# Mutating a nanobody against a carrier domain-containing protein

The target was a carrier domain-containing protein: MPDAIETAARSALAQVLPQDLPPEAIDPDADLEHLGLTSLNKVLFLTSVCDRVQVGLHHFTEHDLAAMRTLGQVVTALSRHAEVH

The starting nanobody, numbered sequentially like the target: DVQLVESGGGLVQPGGSLRLSCAASGFTFSLYEMGWFRQAPGKEREFIGAIMPNGEVIYYEVSEKGRFTISRDNSKNTLYLQMNSLRPEDTAVYYCAAGRIDSDGALKIYWGQGTLVTVSS

Modelled complex:
């Protein structure tokens, strides 16, 4: 469900950002790089969310991963592939 | 062609210190974010911290509590992790990594092979 994906993404993102933001306070339209998400912790963040919501990271190219610049974009992209089969 | 080779791991007693090195080749080291991760047996890989091309260091999770210091020497293409006041809980395989969004807009990540650190009496 999209709610479960957003909840997982918010939780994982709050754990990797250098700022002390509650998961619910993260603006889904804010630029993640401006919030402090670096290239290395972006991969950690995405791997964590993908594991929790059972989406394979292999669905995304290196360009796709770079283009996910906001929490909203991450949730949208993961929602397209959220399926367990 | 890209290589990240960690060294300096080994057996150390609680309270001891180790300095890990990561020798890099095959890419322009000074342009990359460099970082340290660790993975204890049966646990997920944990981010220790990163040092940016400009030298800014970012540390993650409370387990470090000022005990770990990340540095880089761009003239030697080498990343360092100084670990002090080591505890048995720090036993893990330690990995260096390199990351950058390249000029084509692709997220590039490279991983080293890891070096084992064992903290035990």
């Amino acid at each position: 469900m999209p709610d479960a994906i957003e909840t997982a993404a918010r939780s994982a993102l709050a754990q990797v950002l250098p700022q002390d933001l509650p998961p619910e306070a993260i603006d889904p339209d804010a630029d993640l790089e401006h919030l402090g998400l670096t290239s290395l912790n972006k991969v950690l963040f995405l791997t964590s969310v993908c594991d929790r919501v059972q989406v394979g990271l292999h669905h995304f190219t290196e360009h796709d991963l770079a283009a996910m610049r906001t929490l909203g974009q991450v949730v949208t992209a993961l929602s397209r592939h959220a399926e367990v089969h | 062609d890209v290589q990240l080779v960690e060294s300096g791991g080994g057996l150390v007693q609680p309270g001891g210190s180790l300095r890990l090195s990561c020798a890099a080749s095959g890419f322009t080291f000074s342009l990359y974010e460099m970082g340290w991760f660790r993975q204890a047996p049966g646990k997920e890989r944990e981010f220790i911290g990163a040092i940016m091309p400009n030298g800014e260091v970012i540390y993650y999770e409370v387990s470090e509590k000022g005990r770990f210091t990340i540095s880089r020497d761009n003239s030697k293409n080498t990343l360092y992790l100084q670990m002090n006041s080591l505890r048995p809980e720090d036993t893990a395989v330690y990995y260096c990594a390199a990351g950058r969004i390249d000029s084509d807009g692709a997220l590039k990540i490279y991983w080293g092979q890891g070096t084992l650190v064992t903290v035990s009496s």

Nothing here was measured at the bench; all structures and effects on binding were computed predictions.

## 1. I109V

Taken on its own, I109V appeared binding-neutral in the prediction. Ile109, in the binder's CDR3, lay against Leu40 and Val43 on a target helix, and the shorter valine still reached both. The extra carbon of isoleucine seemingly added little, and the starting design remained the current lead.

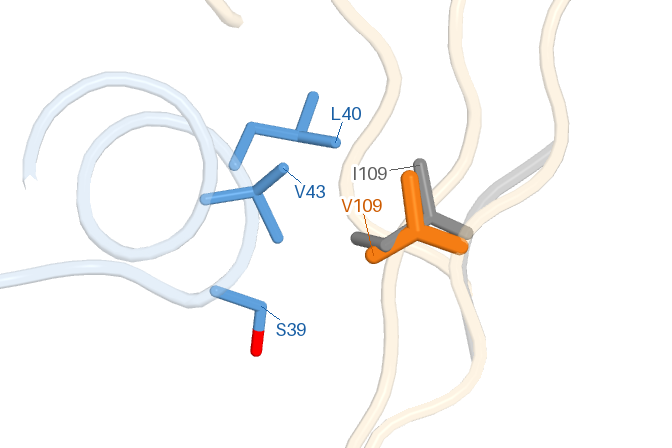
I109V beside target Ser39, Leu40 and Val43, with the old side chain gray, the new one orange and target residues blue. The close-ups each come from a single predicted structure, whose polar contacts are dashed; only those that persist from model to model count as bonds in the text.

## 2. G35L+R100G+I109Y

Against the target, the G35L+R100G+I109Y mutant was predicted to perform far worse than the current lead. Binder Gly35 in CDR1 had only grazed target Leu40, and Arg100 in CDR3 had grazed target Ser39, while Ile109 had supplied hydrophobic packing. The mutant could not be placed reliably, so no new contacts explained the loss and no single mutation could be blamed.

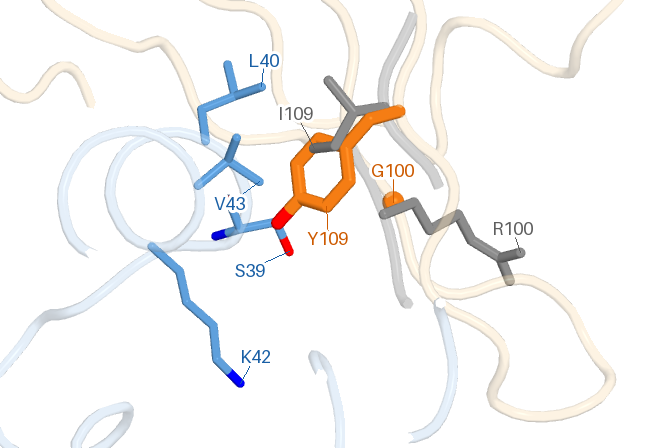
I109Y and R100G, laid onto the earlier design's pose, near target Ser39, Leu40, Lys42 and Val43.

## 3. M34T+A106H+L107G

With M34T+A106H+L107G, the binder was expected to bind far worse, and its pose became uncertain. In CDR3, Leu107 had nestled against target Ser39, Leu65 and Ala66 and shared a backbone hydrogen bond with target Glu62. Binder Ala106 had rested on target Glu62 and His63, while Met34 in CDR1 had hardly participated. Stripping away the leucine side chain was a plausible cause, though it was not tested alone.

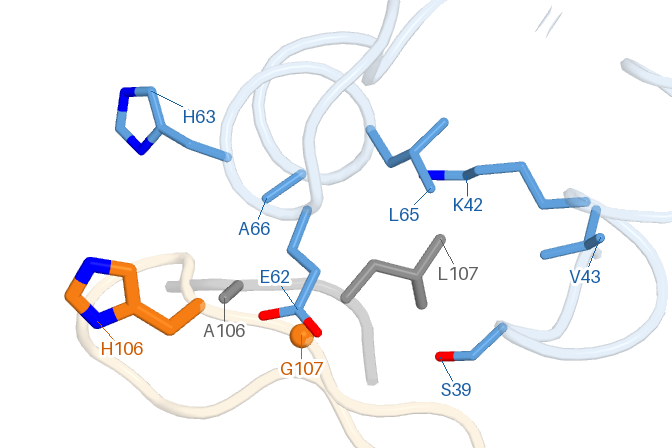
L107G and A106H with target Ser39, Lys42, Val43, Glu62, His63, Leu65 and Ala66.

## 4. E33M+G99T+G105H

Taken together, E33M+G99T+G105H appeared to strongly disfavor predicted binding. Glu33 in CDR1 had hydrogen-bonded to target Thr38 and to the backbone of target Ser39 and Leu40. A carboxylate suits the exposed amides at the start of a helix, a role methionine cannot fill. Both CDR3 glycines had skimmed the target, so crowding was also possible, but no trustworthy pose emerged to check either idea.

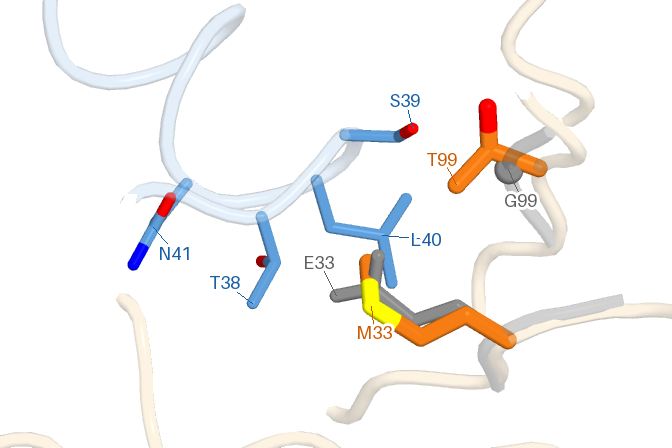
E33M and G99T, overlaid on the earlier design's pose, near target Thr38, Ser39, Leu40 and Asn41.

## 5. I58L

The I58L mutant performed on par with the current lead in the modelling and was not kept. Ile58 in CDR2 had brushed target Pro18 and Thr38, and leucine brushed only Thr38. Side-chain branching probably mattered little so near the edge of the interface.

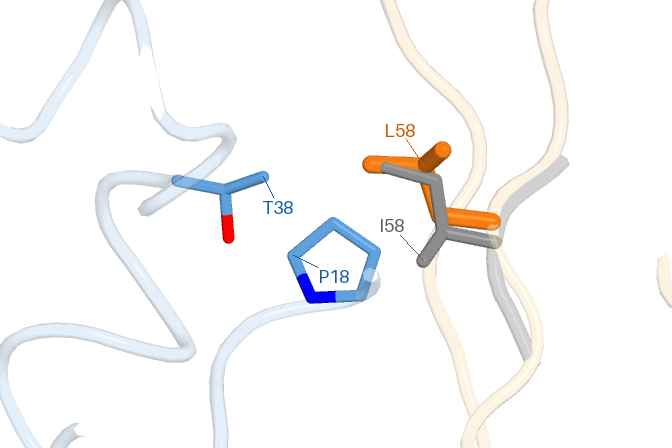
I58L next to target Pro18 and Thr38.

## 6. V57P+G99A+I109Y

With V57P+G99A+I109Y, the binder was predicted to bind better, and this mutant became the current lead. In CDR3, Ala99 settled against target Ser39 and Leu40, which glycine had scarcely reached. Binder Tyr109 kept target Val43 and traded Leu40 for Leu57 and Leu65, a hydrophobic patch suited to a broad ring. The binder's own Pro57, in CDR2, made no consistent contact, like the valine before it.

Elsewhere, binder Arg45 gained a salt bridge to target Asp51, and binder Glu33 and Trp111 gained packing against target Ser39 and Val43, respectively. Binder Phe37 and Ala97 lost their packing on target Leu40. The contacts suggested that CDR3 drove the gain, but no mutation was isolated. I109Y had also been in mutant 2, a reminder that a poor combination need not condemn each member.

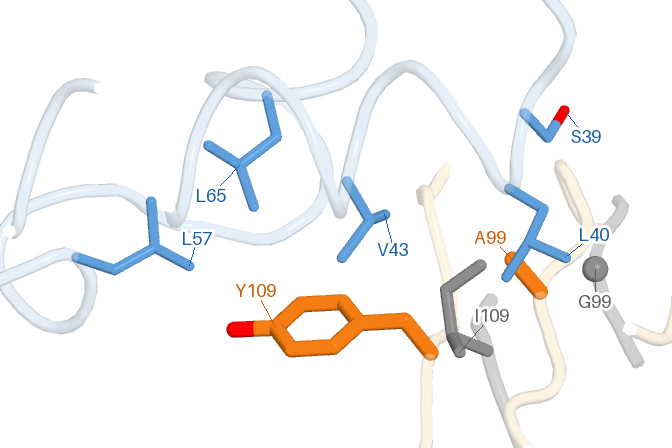
I109Y and G99A with target Ser39, Leu40, Val43, Leu57 and Leu65.

## 7. A50M

On its own, A50M appeared to favor binding in the prediction, and it was added to the current lead. Ala50 in CDR2 had only just reached target Leu40, whereas methionine lay against both Leu40 and Asn41. Binder Tyr60 also gained a hydrogen bond to the backbone of target Val16. The long, flexible side chain probably filled space that alanine had left empty.

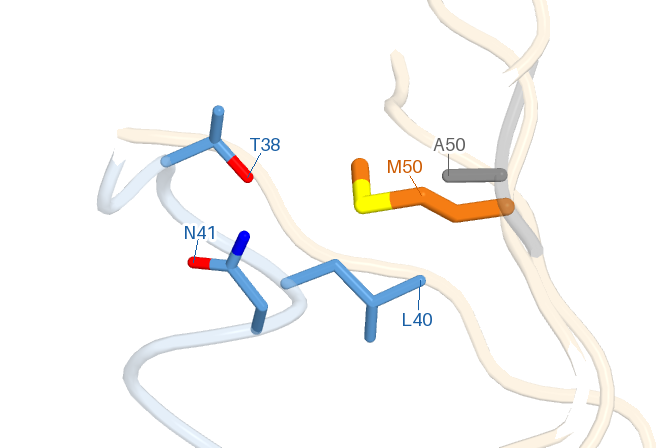
A50M near target Thr38, Leu40 and Asn41.

## 8. A99Y+G105R+K108T

The A99Y+G105R+K108T mutant was computed to perform far worse than the current lead and had no dependable pose. All three mutations fell in CDR3. Tyrosine may have overfilled the space beside target Ser39 and Leu40, and threonine could not reproduce the salt bridge from binder Lys108 to target Glu62. Arginine added bulk where Gly105 had skirted target Glu62, His63 and Ala66. Their separate effects remained unknown.

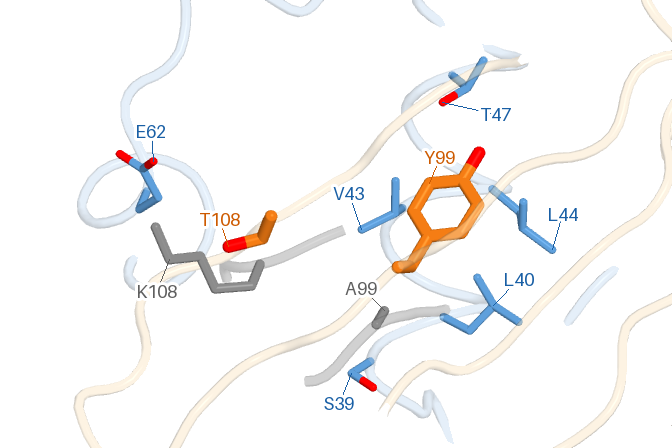
A99Y and K108T with target Ser39, Leu40, Val43, Leu44, Thr47 and Glu62.

## 9. A106Y

With A106Y, the binder was expected to bind worse. Tyrosine at this CDR3 position touched target Glu62 and His63, just as alanine had, while binder Ile101 lost its packing against target Ala66. The ring found no new partner and may have nudged the loop out of place.

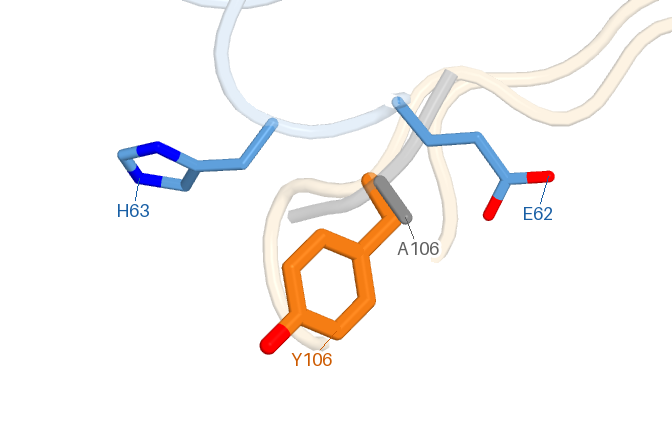
A106Y beside target Glu62 and His63.

## 10. Y109L

By itself, Y109L appeared to strongly disfavor modelled binding. Binder Tyr109 had spanned target Val43 and Leu65 in the current lead, and the leucine mutant could not be positioned with confidence. Hydrophobicity alone seemed insufficient in this background, where the reach or flat shape of tyrosine probably mattered.

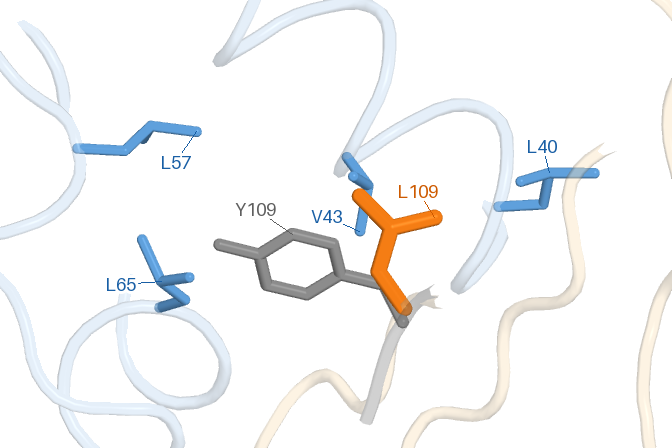
Y109L, laid onto the earlier design's pose, near target Leu40, Val43, Leu57 and Leu65.

## 11. A97Y

Against the target, the A97Y mutant was predicted to perform far worse than the current lead. Ala97, at the base of CDR3, had made only glancing contact with target Leu40. Tyrosine pressed against target Leu40, Val43 and Leu44, but binder Trp111 lost its hold on Val43. The ring may have disturbed an already snug fit, although the contacts alone did not explain so large a drop.

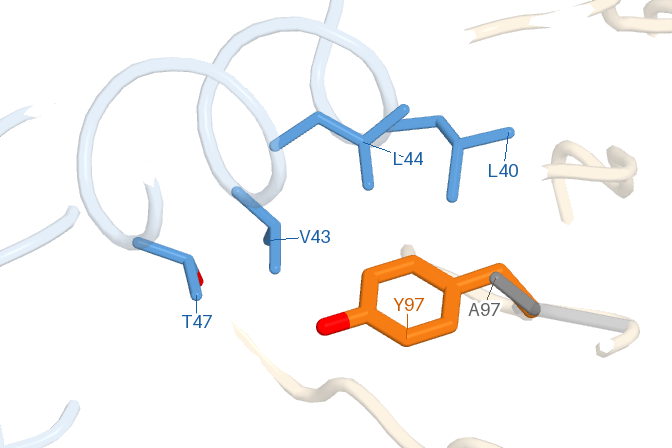
A97Y with target Leu40, Val43, Leu44 and Thr47.

## 12. A99L

Once A99L was made, the binder was expected to bind far worse. Binder Ala99 had fitted against target Ser39 and Leu40, whereas leucine gave no reliable pose. This single mutation suggested room for a methyl group and little more, consistent with the combinations that had placed threonine or tyrosine here.

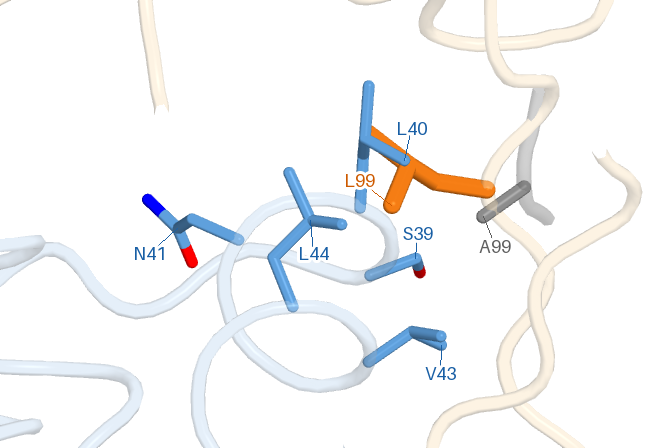
A99L, overlaid on the earlier design's pose, near target Ser39, Leu40, Asn41, Val43 and Leu44.

## 13. D104E

Taken alone, D104E appeared neutral for predicted binding and was not carried forward. Asp104 in CDR3 had hydrogen-bonded through its backbone to target His63, which glutamate merely brushed. That bond apparently contributed little, at least with the negative charge preserved.

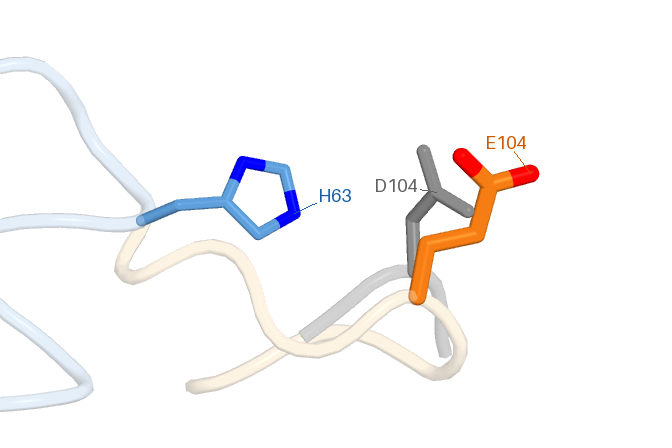
D104E beside target His63.

## 14. E33K+G35R+A99R

The E33K+G35R+A99R mutant performed far worse than the current lead in the modelling, and its placement was unresolved. It put long, positive side chains at binder positions that had faced the start of the target helix at Ser39 and Leu40, where the backbone favors negative charge. Repulsion, crowding and loss of the binder's Glu33 hydrogen bonds could all have contributed.

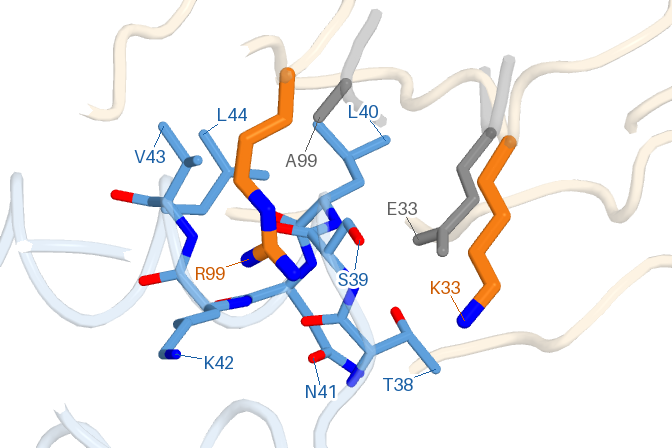
E33K and A99R, laid onto the earlier design's pose, near target Thr38 through Leu44.

## 15. M50A+A99G+Y109T

With M50A+A99G+Y109T, the binder was predicted to bind far worse. Binder Ala50 made no lasting contact, Gly99 only grazed target Ser39 and Leu40, and Thr109 kept target Val43 but lost Leu65. Other contacts went too: binder Phe47 with target Asn41, binder Ile101 with target Ala66, and the hydrogen bond from binder Tyr60 to target Val16. Shrinking all three side chains probably left the interface underpacked.

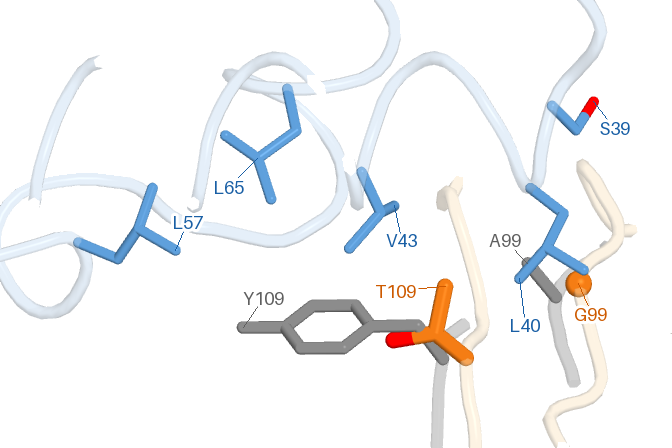
Y109T and A99G with target Ser39, Leu40, Val43, Leu57 and Leu65.

## 16. L107E

On its own, L107E appeared to disfavor computed binding. Glutamate kept this CDR3 position's backbone bond to target Glu62 and its packing against target Ser39, Val43 and Leu65, but lost Ala66. It added a hydrogen bond to target Ser39, and binder Phe47 picked up target Val16. Those gains presumably did not repay the cost of placing a charge among hydrophobic neighbors.

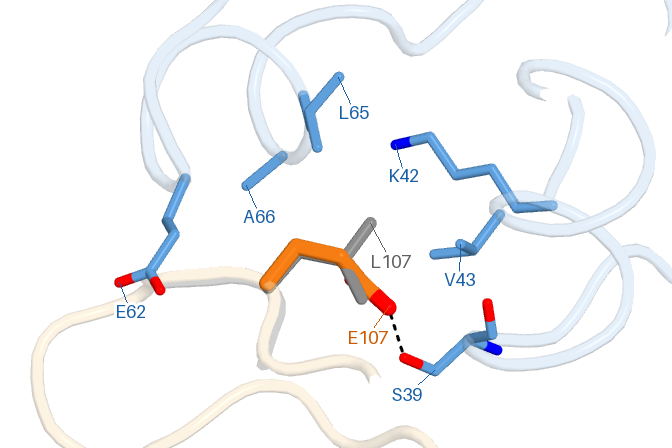
L107E with target Ser39, Lys42, Val43, Glu62, Leu65 and Ala66.

## The final design and what this target wants

The best design was mutant 7, carrying A50M+V57P+G99A+I109Y. It had a confidently modelled interface and was predicted to bind far better than the start.

Its sequence: DVQLVESGGGLVQPGGSLRLSCAASGFTFSLYEMGWFRQAPGKEREFIGMIMPNGEPIYYEVSEKGRFTISRDNSKNTLYLQMNSLRPEDTAVYYCAAARIDSDGALKYYWGQGTLVTVSS

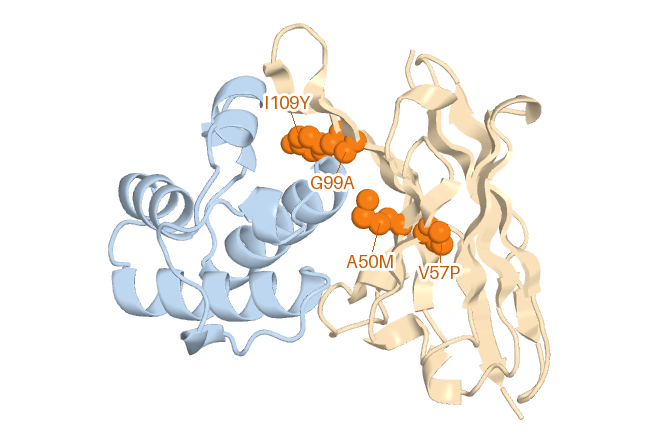
The whole final complex, with the target pale blue, the binder pale orange and side chains that differ from the start as orange spheres.

The predictions favored closely fitted hydrophobic cover over target Leu40, Val43, Leu44 and Leu65. On the binder, that meant methionine at 50, leucine at 107 and tyrosine at 109, supported by framework Phe37, Phe47 and Trp111, with alanine preferred at 97, 99 and 106.

Among polar contacts, the favored designs kept binder Glu33 at the start of the target helix and Tyr60 by target Asn41. In the final model, binder Glu44, Arg45 and Lys108 formed salt bridges with target Arg52, Asp51 and Glu62, respectively, though none of these polar residues was tested alone.

Binder positions 58 and 104 tolerated conservative swaps, and the value of Pro57 remained unclear. The predictions argued against bulk at 97, 99 or 106, a negative charge at 107, and trading Tyr109 for leucine.